Side-Chain Edits in a Nanobody Against Smoothelin-like Protein 2

The target is smoothelin-like protein 2 from Percomorphaceae, possibly a single domain of it: MYEKNIEIQNFSSSWSDGMAFCALVHSFFPIEFDYTSLLPANRKQNFELAFGTAELKAGCDRLIEVDDMMIMGRKPDPMCVFTYVQSLYNHLRKFE

The starting nanobody is: EVQLVESGGGLVQAGGSLRLSCVASGITLRNNHLAWYRQPPGNERDWVATIVDGILDYADSVKGRFTVSRDNAKNTLYLQMNSLEPEDTATYYCWDKNNSIWGQGTLVTVSS

A model of the two together, with the target as the first chain:
């Protein structure tokens, strides 16, 4: 699949509440948690759930710590987020 | 002991320049994903600039005015800030993603 014209900064604010991370992980492990009960305001809980589930179920190391995501606020480092999302997908796709 | 220490902050008039330094001890910065963040008074810490594997990236608000660089021999990350505006007033922090460590911050105040 050709990766084209992805703006790295699209991997900043959209991922800052943890909901996108949870959606990504849930799409591969729909029975591990209830996505419909998650709230954007529960940022730390969302990050812990997504990062932890991917680590436990898919062996994906945490390339970003939850505490760092909490410090970064609404505008996290987009290259940092992009790199981790790629790692997540590469590990998760093995469970399609 | 592992730490990052920022310095070079201070009071500067709008239009002026400052160079911030972030000196690492206990770790090496070579090849690491390094970034500068800033926290304006009463606000969240916002991303400013990143250097990783020779790639540089900047927030839109600072592009063209700020330059991030690394001196591996001095184990130091720099932020050159030109054409400073009052909106650049903040505490500036360096971050090493690979070691998950932040500096203590250095205050930059830009007066009009």
């Amino acid at each position: 699949m050709y990766e084209k014209n992805i703006e790295i900064q699209n991997f900043s604010s959209s991922w800052s509440d943890g909901m996108a991370f949870c959606a990504l992980v849930h799409s591969f492990f729909p029975i591990e948690f209830d996505y419909t009960s998650l709230l954007p305001a529960n940022r730390k809980q969302n990050f812990e759930l997504a990062f932890g589930t991917a680590e436990l179920k898919a062996g994906c190391d945490r390339l970003i710590e939850v505490d760092d995501m909490m410090i970064m606020g609404r505008k996290p480092d987009p290259m940092c987020v992009f790199t981790y999302v790629q790692s997540l997908y590469n590990h998760l796709r093995k469970f399609e | 002991e592992v730490q990052l220490v920022e310095s070079g902050g201070g009071l500067v008039q709008a239009g002026g320049s400052l160079r911030l330094s972030c000196v690492a001890s206990g770790i090496t910065l070579r090849n690491n994903h390094l970034a500068w963040y800033r926290q304006p008074p009463g606000n969240e810490r916002d991303w400013v600039a990143t250097i990783v594997d020779g790639i540089l990236d900047y927030a839109d608000s600072v592009k063209g005015r700020f330059t991030v660089s690394r001196d591996n021999a001095k184990n130091t990350l720099y932020l050159q800030m030109n054409s400073l505006e009052p909106e650049d007033t903040a505490t500036y922090y360096c971050w090493d993603k690979n070691n998950s460590i932040w500096g203590q911050g250095t205050l930059v105040t830009v007066s009009s």

All structures and binding effects here are computed rather than measured, and may be mistaken. Residues are numbered sequentially along each chain, not by an antibody scheme.

The site spans the target's Leu63 to Cys80, with helical residues Asp68, Ile71, Met72 and Pro78 to Cys80 flanking a loop from Gly73 to Asp77. The binder's framework lies along this stretch: Tyr37 meets Met72 and Asp77, Glu44 pairs with Arg74, and Trp47 makes a backbone hydrogen bond with Lys75. The binder's CDR1 and CDR2 approach Asp77 and Met79, while CDR3 reaches Asp68 and Cys80. Each variant is compared with the template, the best design up to that point.

1. T50H replaces the binder's CDR2 threonine, which rests against the target's Asp77 and hydrogen-bonds to it. The variant is predicted to bind more tightly and becomes the template. His50 keeps those contacts and reaches Met79, while the binder's Trp47 gains a hydrogen bond to Asp77. The ring probably covers more surface while remaining a good partner for the carboxylate.

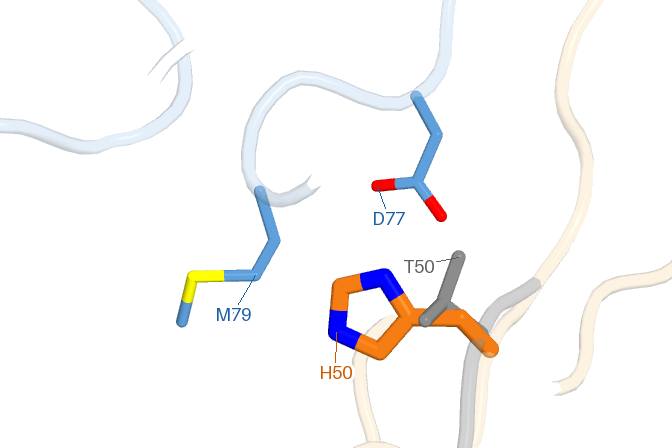
T50H beside the target's Asp77 and Met79, with the old side chain gray, the new one orange and target residues blue. Only one of the repeated predictions is pictured each time, with dashes for its possible hydrogen bonds; the text follows the consensus of the predictions, so the two can differ.

2. D57P changes the binder's Asp57 in CDR2, which in this template hydrogen-bonds to the target's Gln9. The variant comes out far behind in the prediction, with no reliable placement on the target. Proline cannot offer that side-chain bond and may also strain the backbone.

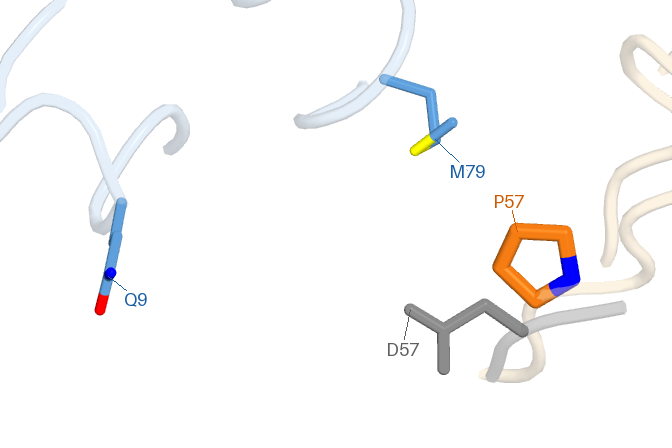
D57P near the target's Gln9 and Met79.

3. V52R puts arginine in place of a CDR2 valine that touches the target's Met79. The calculation strongly disfavors it and finds no convincing complex. A long, positive side chain may be hard to accommodate beside this nonpolar residue.

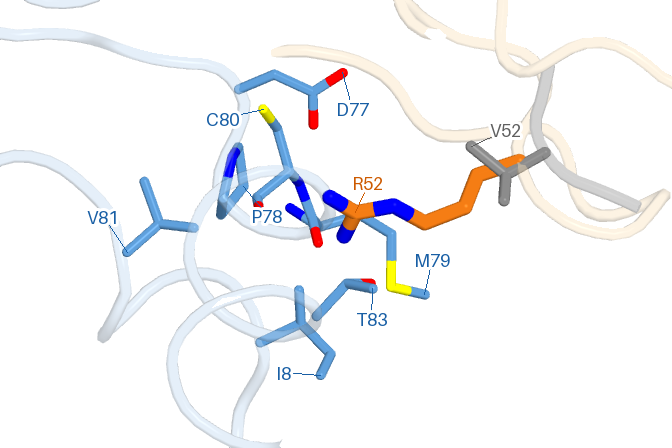
V52R laid onto the template's pose, near target residues including Asp77, Met79 and Cys80.

4. H33A removes the CDR1 ring that hydrogen-bonds to the target's Asp77 and lies against Met79 and Cys80. Predicted binding is weaker, so His33 stays. Alanine makes no lasting contact, apparently being too short to reach these residues.

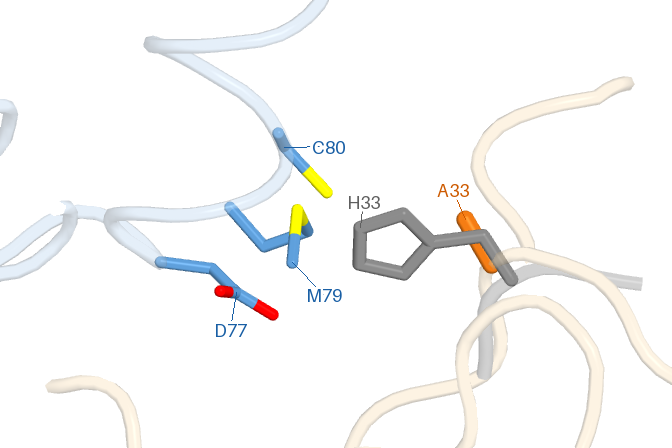
H33A with the target's Asp77, Met79 and Cys80.

5. K97I alters a CDR3 lysine that leans on the target's Cys80. By the model, the variant is much less likely to bind, and its position is uncertain. Isoleucine is nonpolar like the lysine stem, but its branched shape or missing charge may suit the loop poorly.

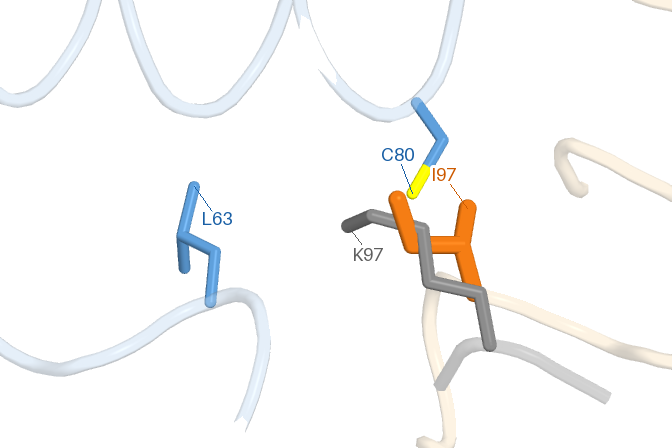
K97I near the target's Leu63 and Cys80.

6. D57N swaps the aspartate bonded to the target's Gln9 for its neutral amide. The calculation heavily disfavors this variant and cannot place it reliably. Since the size hardly changes, the carboxylate itself seems to matter.

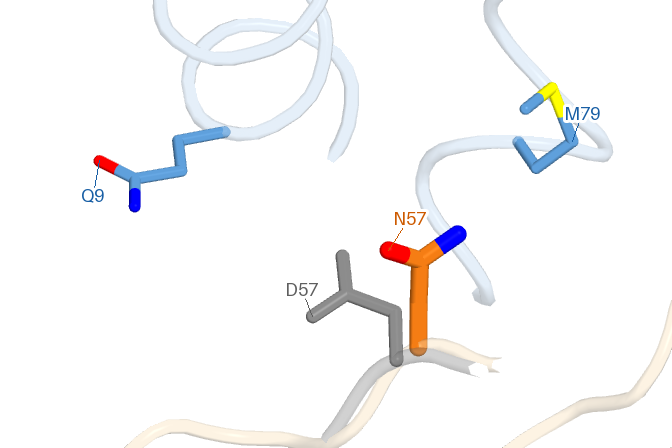
D57N near the target's Gln9 and Met79.

7. D57Q offers the target's Gln9 a longer amide in place of the same aspartate. Predicted binding is far weaker, with no settled arrangement. Extra reach evidently does not replace the acidic group.

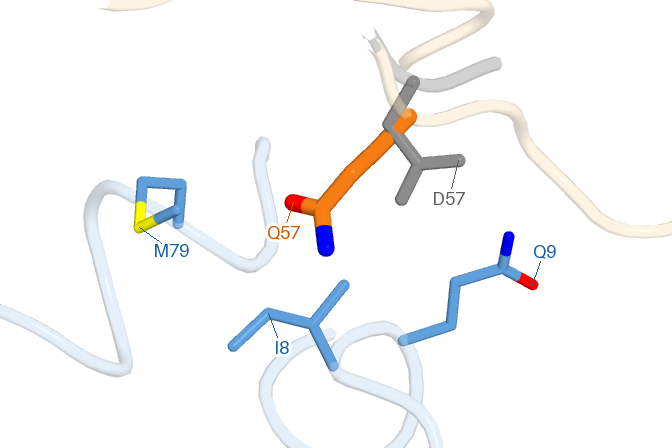
D57Q with the target's Ile8, Gln9 and Met79.

8. D57T exchanges that partner of Gln9 for a short, branched alcohol. It falls far behind in the prediction and yields no dependable complex. Hydrogen-bonding ability alone appears insufficient, so Asp57 remains.

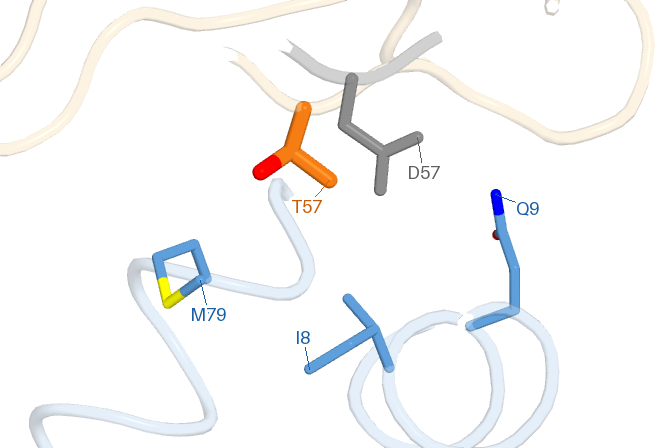
D57T with the target's Ile8, Gln9 and Met79.

9. W95F shrinks the CDR3 tryptophan that sits against the target's Asp68, Met72 and Cys80. The variant is much less likely to bind, by the model, and its placement is unresolved. Phenylalanine is still aromatic, but probably fills too little space and lacks the indole's hydrogen-bond donor.

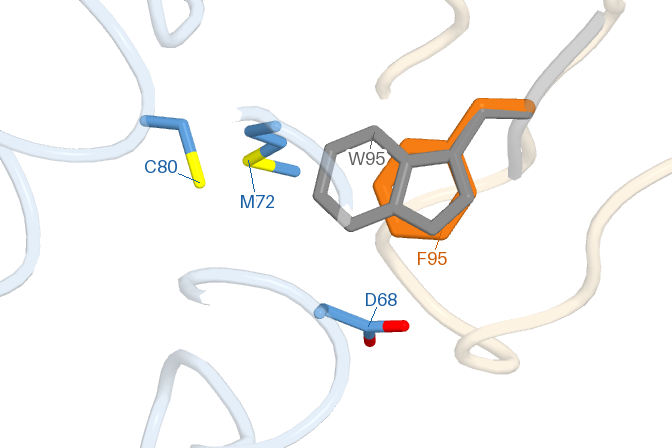
W95F laid onto the template's pose, with the target's Asp68, Met72 and Cys80.

10. W95L sets an aliphatic side chain where the tryptophan meets those same target residues. It is predicted to bind far more weakly, without a trustworthy pose. Together with phenylalanine, this suggests that the patch needs the broad indole and not simply a hydrophobic group.

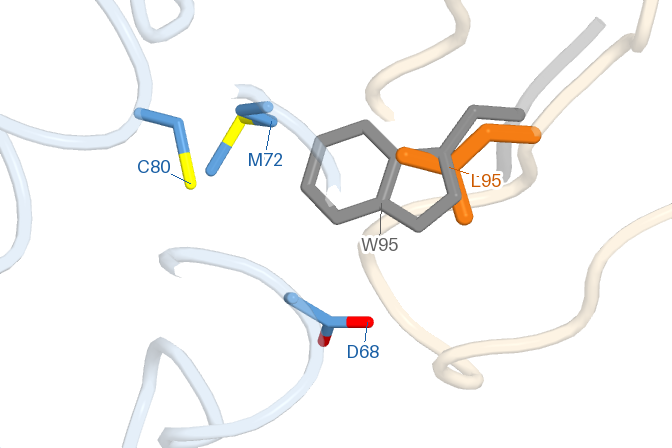
W95L with the target's Asp68, Met72 and Cys80.

11. S100D replaces the CDR3 serine that hydrogen-bonds to the target's Asp68. The calculation strongly disfavors the variant and settles on no clear complex. A donor is lost, and the new negative charge is likely repelled by Asp68 and nearby Glu65.

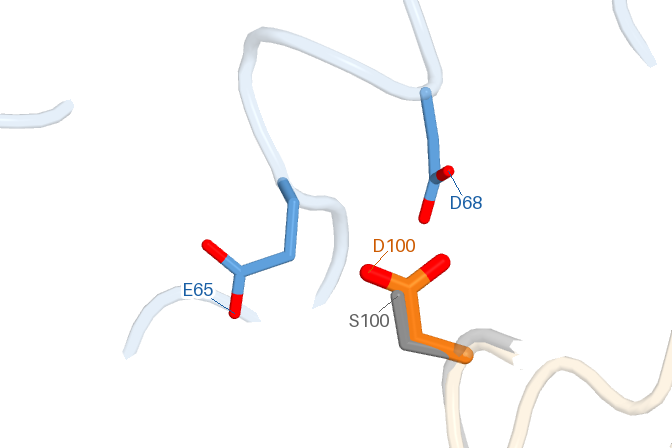
S100D laid onto the template's pose, near the target's Glu65 and Asp68.

12. S100M trades the same hydroxyl at Asp68 for a flexible, nonpolar chain. It comes out far behind in the prediction, with its position in doubt. Methionine is neutral, so repulsion cannot be the whole story at this position; the lost bond or added bulk probably counts too.

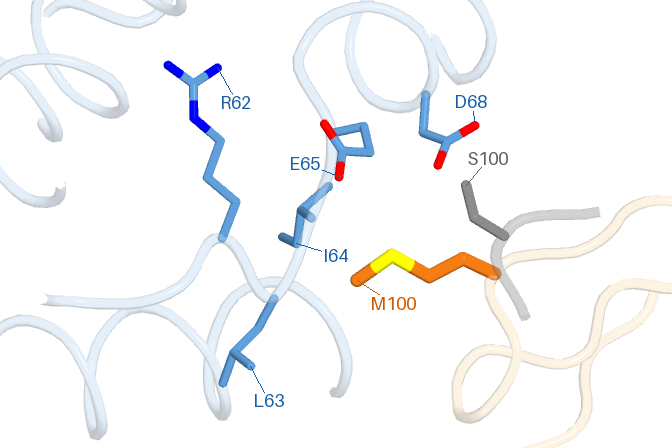
S100M near target residues including Leu63, Glu65 and Asp68.

13. D57S+W95V changes both the binder's bond to Gln9 and its cover over Asp68, Met72 and Cys80. Predicted binding is much weaker, and no reliable complex emerges. Either edit could be responsible, given the earlier results at both positions.

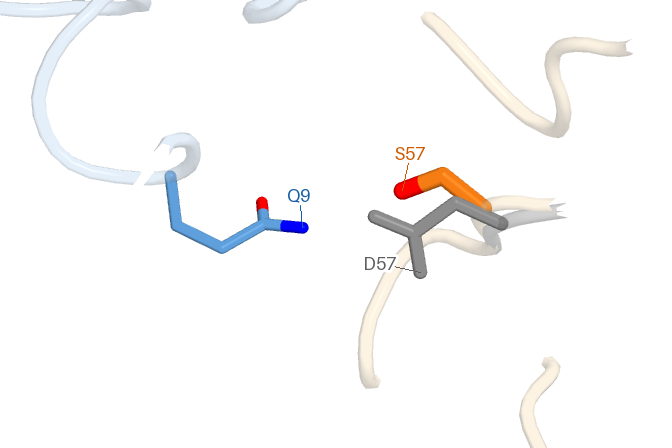
The D57S edit of this pair, laid onto the template's pose, with the target's Gln9.

14. H33M substitutes methionine for the histidine that contacts the target's Asp77, Met79 and Cys80. The calculation disfavors it, and the template stands. Met33 touches only Cys80. As with alanine, the bond to Asp77 is gone, suggesting that nonpolar contact cannot do the polar ring's job.

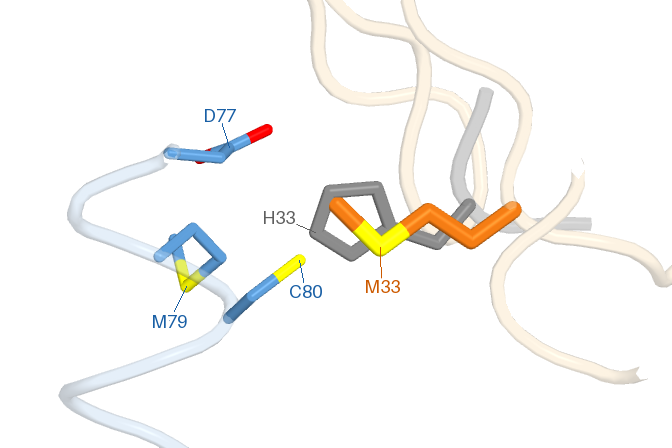
H33M with the target's Asp77, Met79 and Cys80.

15. S100Y moves the hydroxyl that bonds to the target's Asp68 onto a large ring. By the model, binding is far less likely, and the arrangement is uncertain. The hydroxyl probably now extends too far to stand in for serine's.

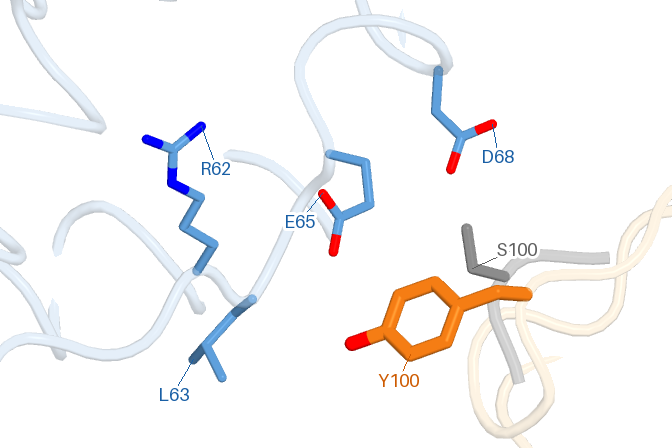
S100Y near target residues including Leu63, Glu65 and Asp68.

16. D57Y+S100W introduces aromatics at the binder positions bonded to Gln9 and Asp68. The pair falls far behind in the prediction and cannot be placed with confidence. Both short polar groups are lost, and their effects cannot be separated.

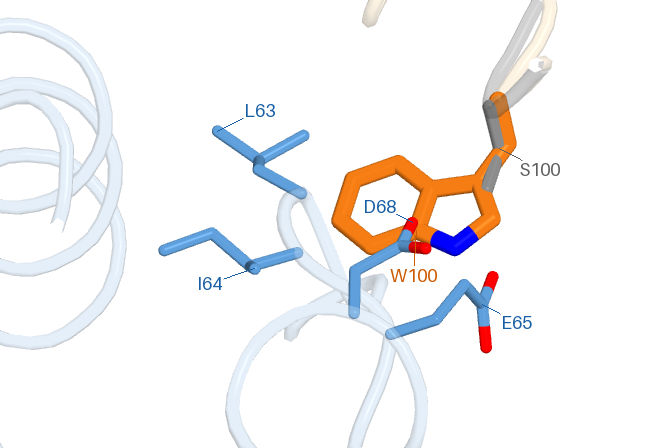
The S100W edit of this pair, laid onto the template's pose, near target residues including Glu65 and Asp68.

17. N32R+V52E changes a CDR1 asparagine with no stable target contact and the CDR2 valine touching Met79. The variant is predicted to bind more tightly, and both edits enter the template. Neither new residue holds a contact, and the binder's His33 loses touch with Met79. The contacts do not explain the gain, and neither edit can be credited alone. Valine is evidently dispensable here, so V52R's result more likely reflects arginine's size or charge.

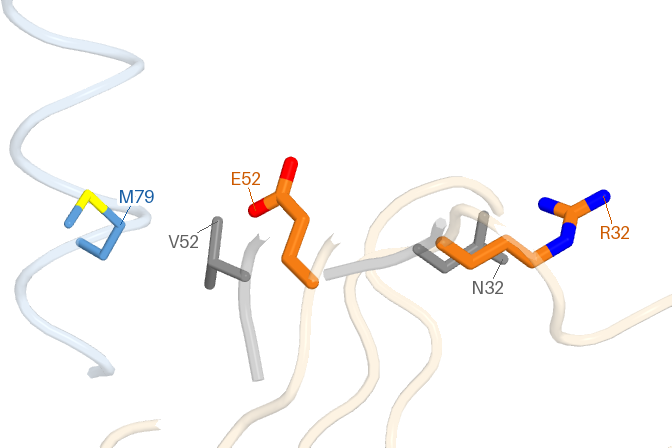
N32R+V52E, shown with the target's Met79.

18. L56T replaces a CDR2 leucine that has no persistent contact with the target. It comes out ahead in the prediction and is carried forward. Thr56 makes no contact either, so any benefit is presumably indirect, perhaps through the shape of the loop.

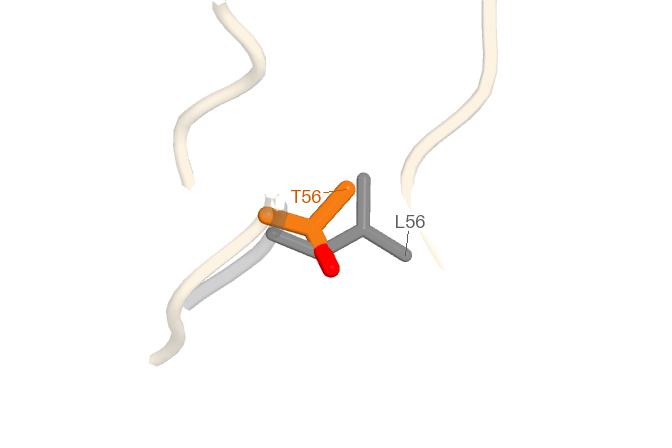
L56T, with no target residue close enough to be drawn.

19. H50Y+S100Q enlarges the histidine contacting the target's Asp77 and Met79 and the serine bonded to Asp68. The calculation strongly disfavors the pair and gives no credible pose, leaving the template unchanged. Both side chains can donate hydrogen bonds but may be too long; the share of each is unknown.

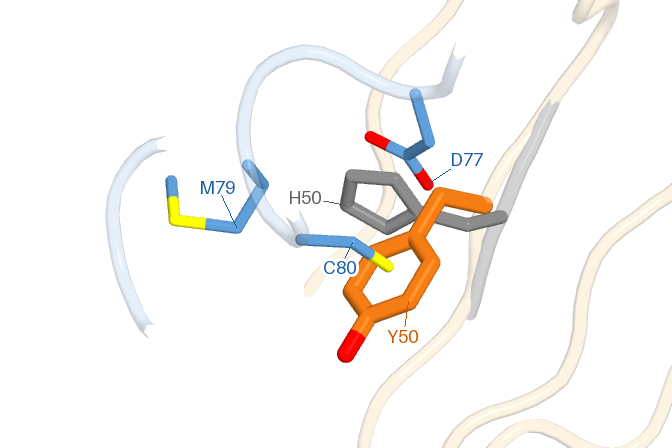
The H50Y edit of this pair, laid onto the template's pose, with the target's Asp77, Met79 and Cys80.

The best design is variant 18, carrying N32R+T50H+V52E+L56T. It comes out far ahead of the starting nanobody in the prediction, although its interface is modelled with only moderate confidence.

Its sequence is: EVQLVESGGGLVQAGGSLRLSCVASGITLRNRHLAWYRQPPGNERDWVAHIEDGITDYADSVKGRFTVSRDNAKNTLYLQMNSLEPEDTATYYCWDKNNSIWGQGTLVTVSS

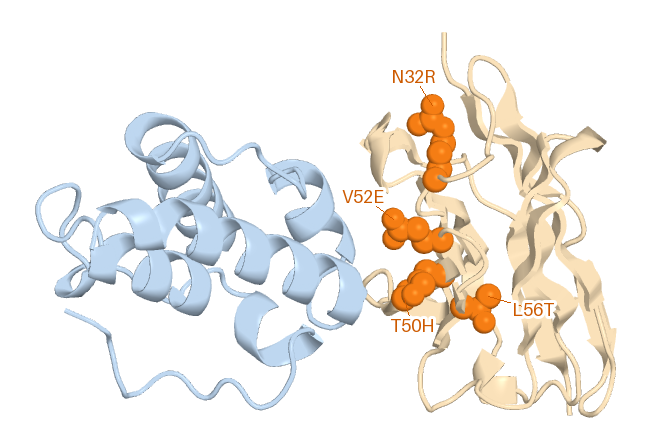
The final complex, with the target pale blue, the binder pale orange and side chains that differ from the start as orange spheres.

On this target, the predictions favor hydrogen-bond donors around two aspartates, with nonpolar packing beside them. The target's Asp77 is met by the binder's His33, His50 and Trp47, with Tyr37 bonding to its backbone. The histidines also touch Cys80 and Met79, respectively. The target's Asp68 takes bonds from Trp95, Ser100 and Trp102, and those tryptophans cover Met72, along with Cys80 and Ile71. Framework residues 44 to 47 follow the target from Ile71 to Pro78, though their importance was not tested.

The calculation prefers polar rings at binder positions 33 and 50, a full indole at 95, lysine at 97 and a small hydroxyl at 100. It also prefers aspartate at 57, although the bond to Gln9 is not among the final contacts and may not be the reason. It disfavors nonpolar replacements for His33, smaller residues at 95, acidic or bulky ones at 100, isoleucine at 97 and arginine at 52. The room for change appears to lie at positions 32, 52 and 56, on the margins of the interface.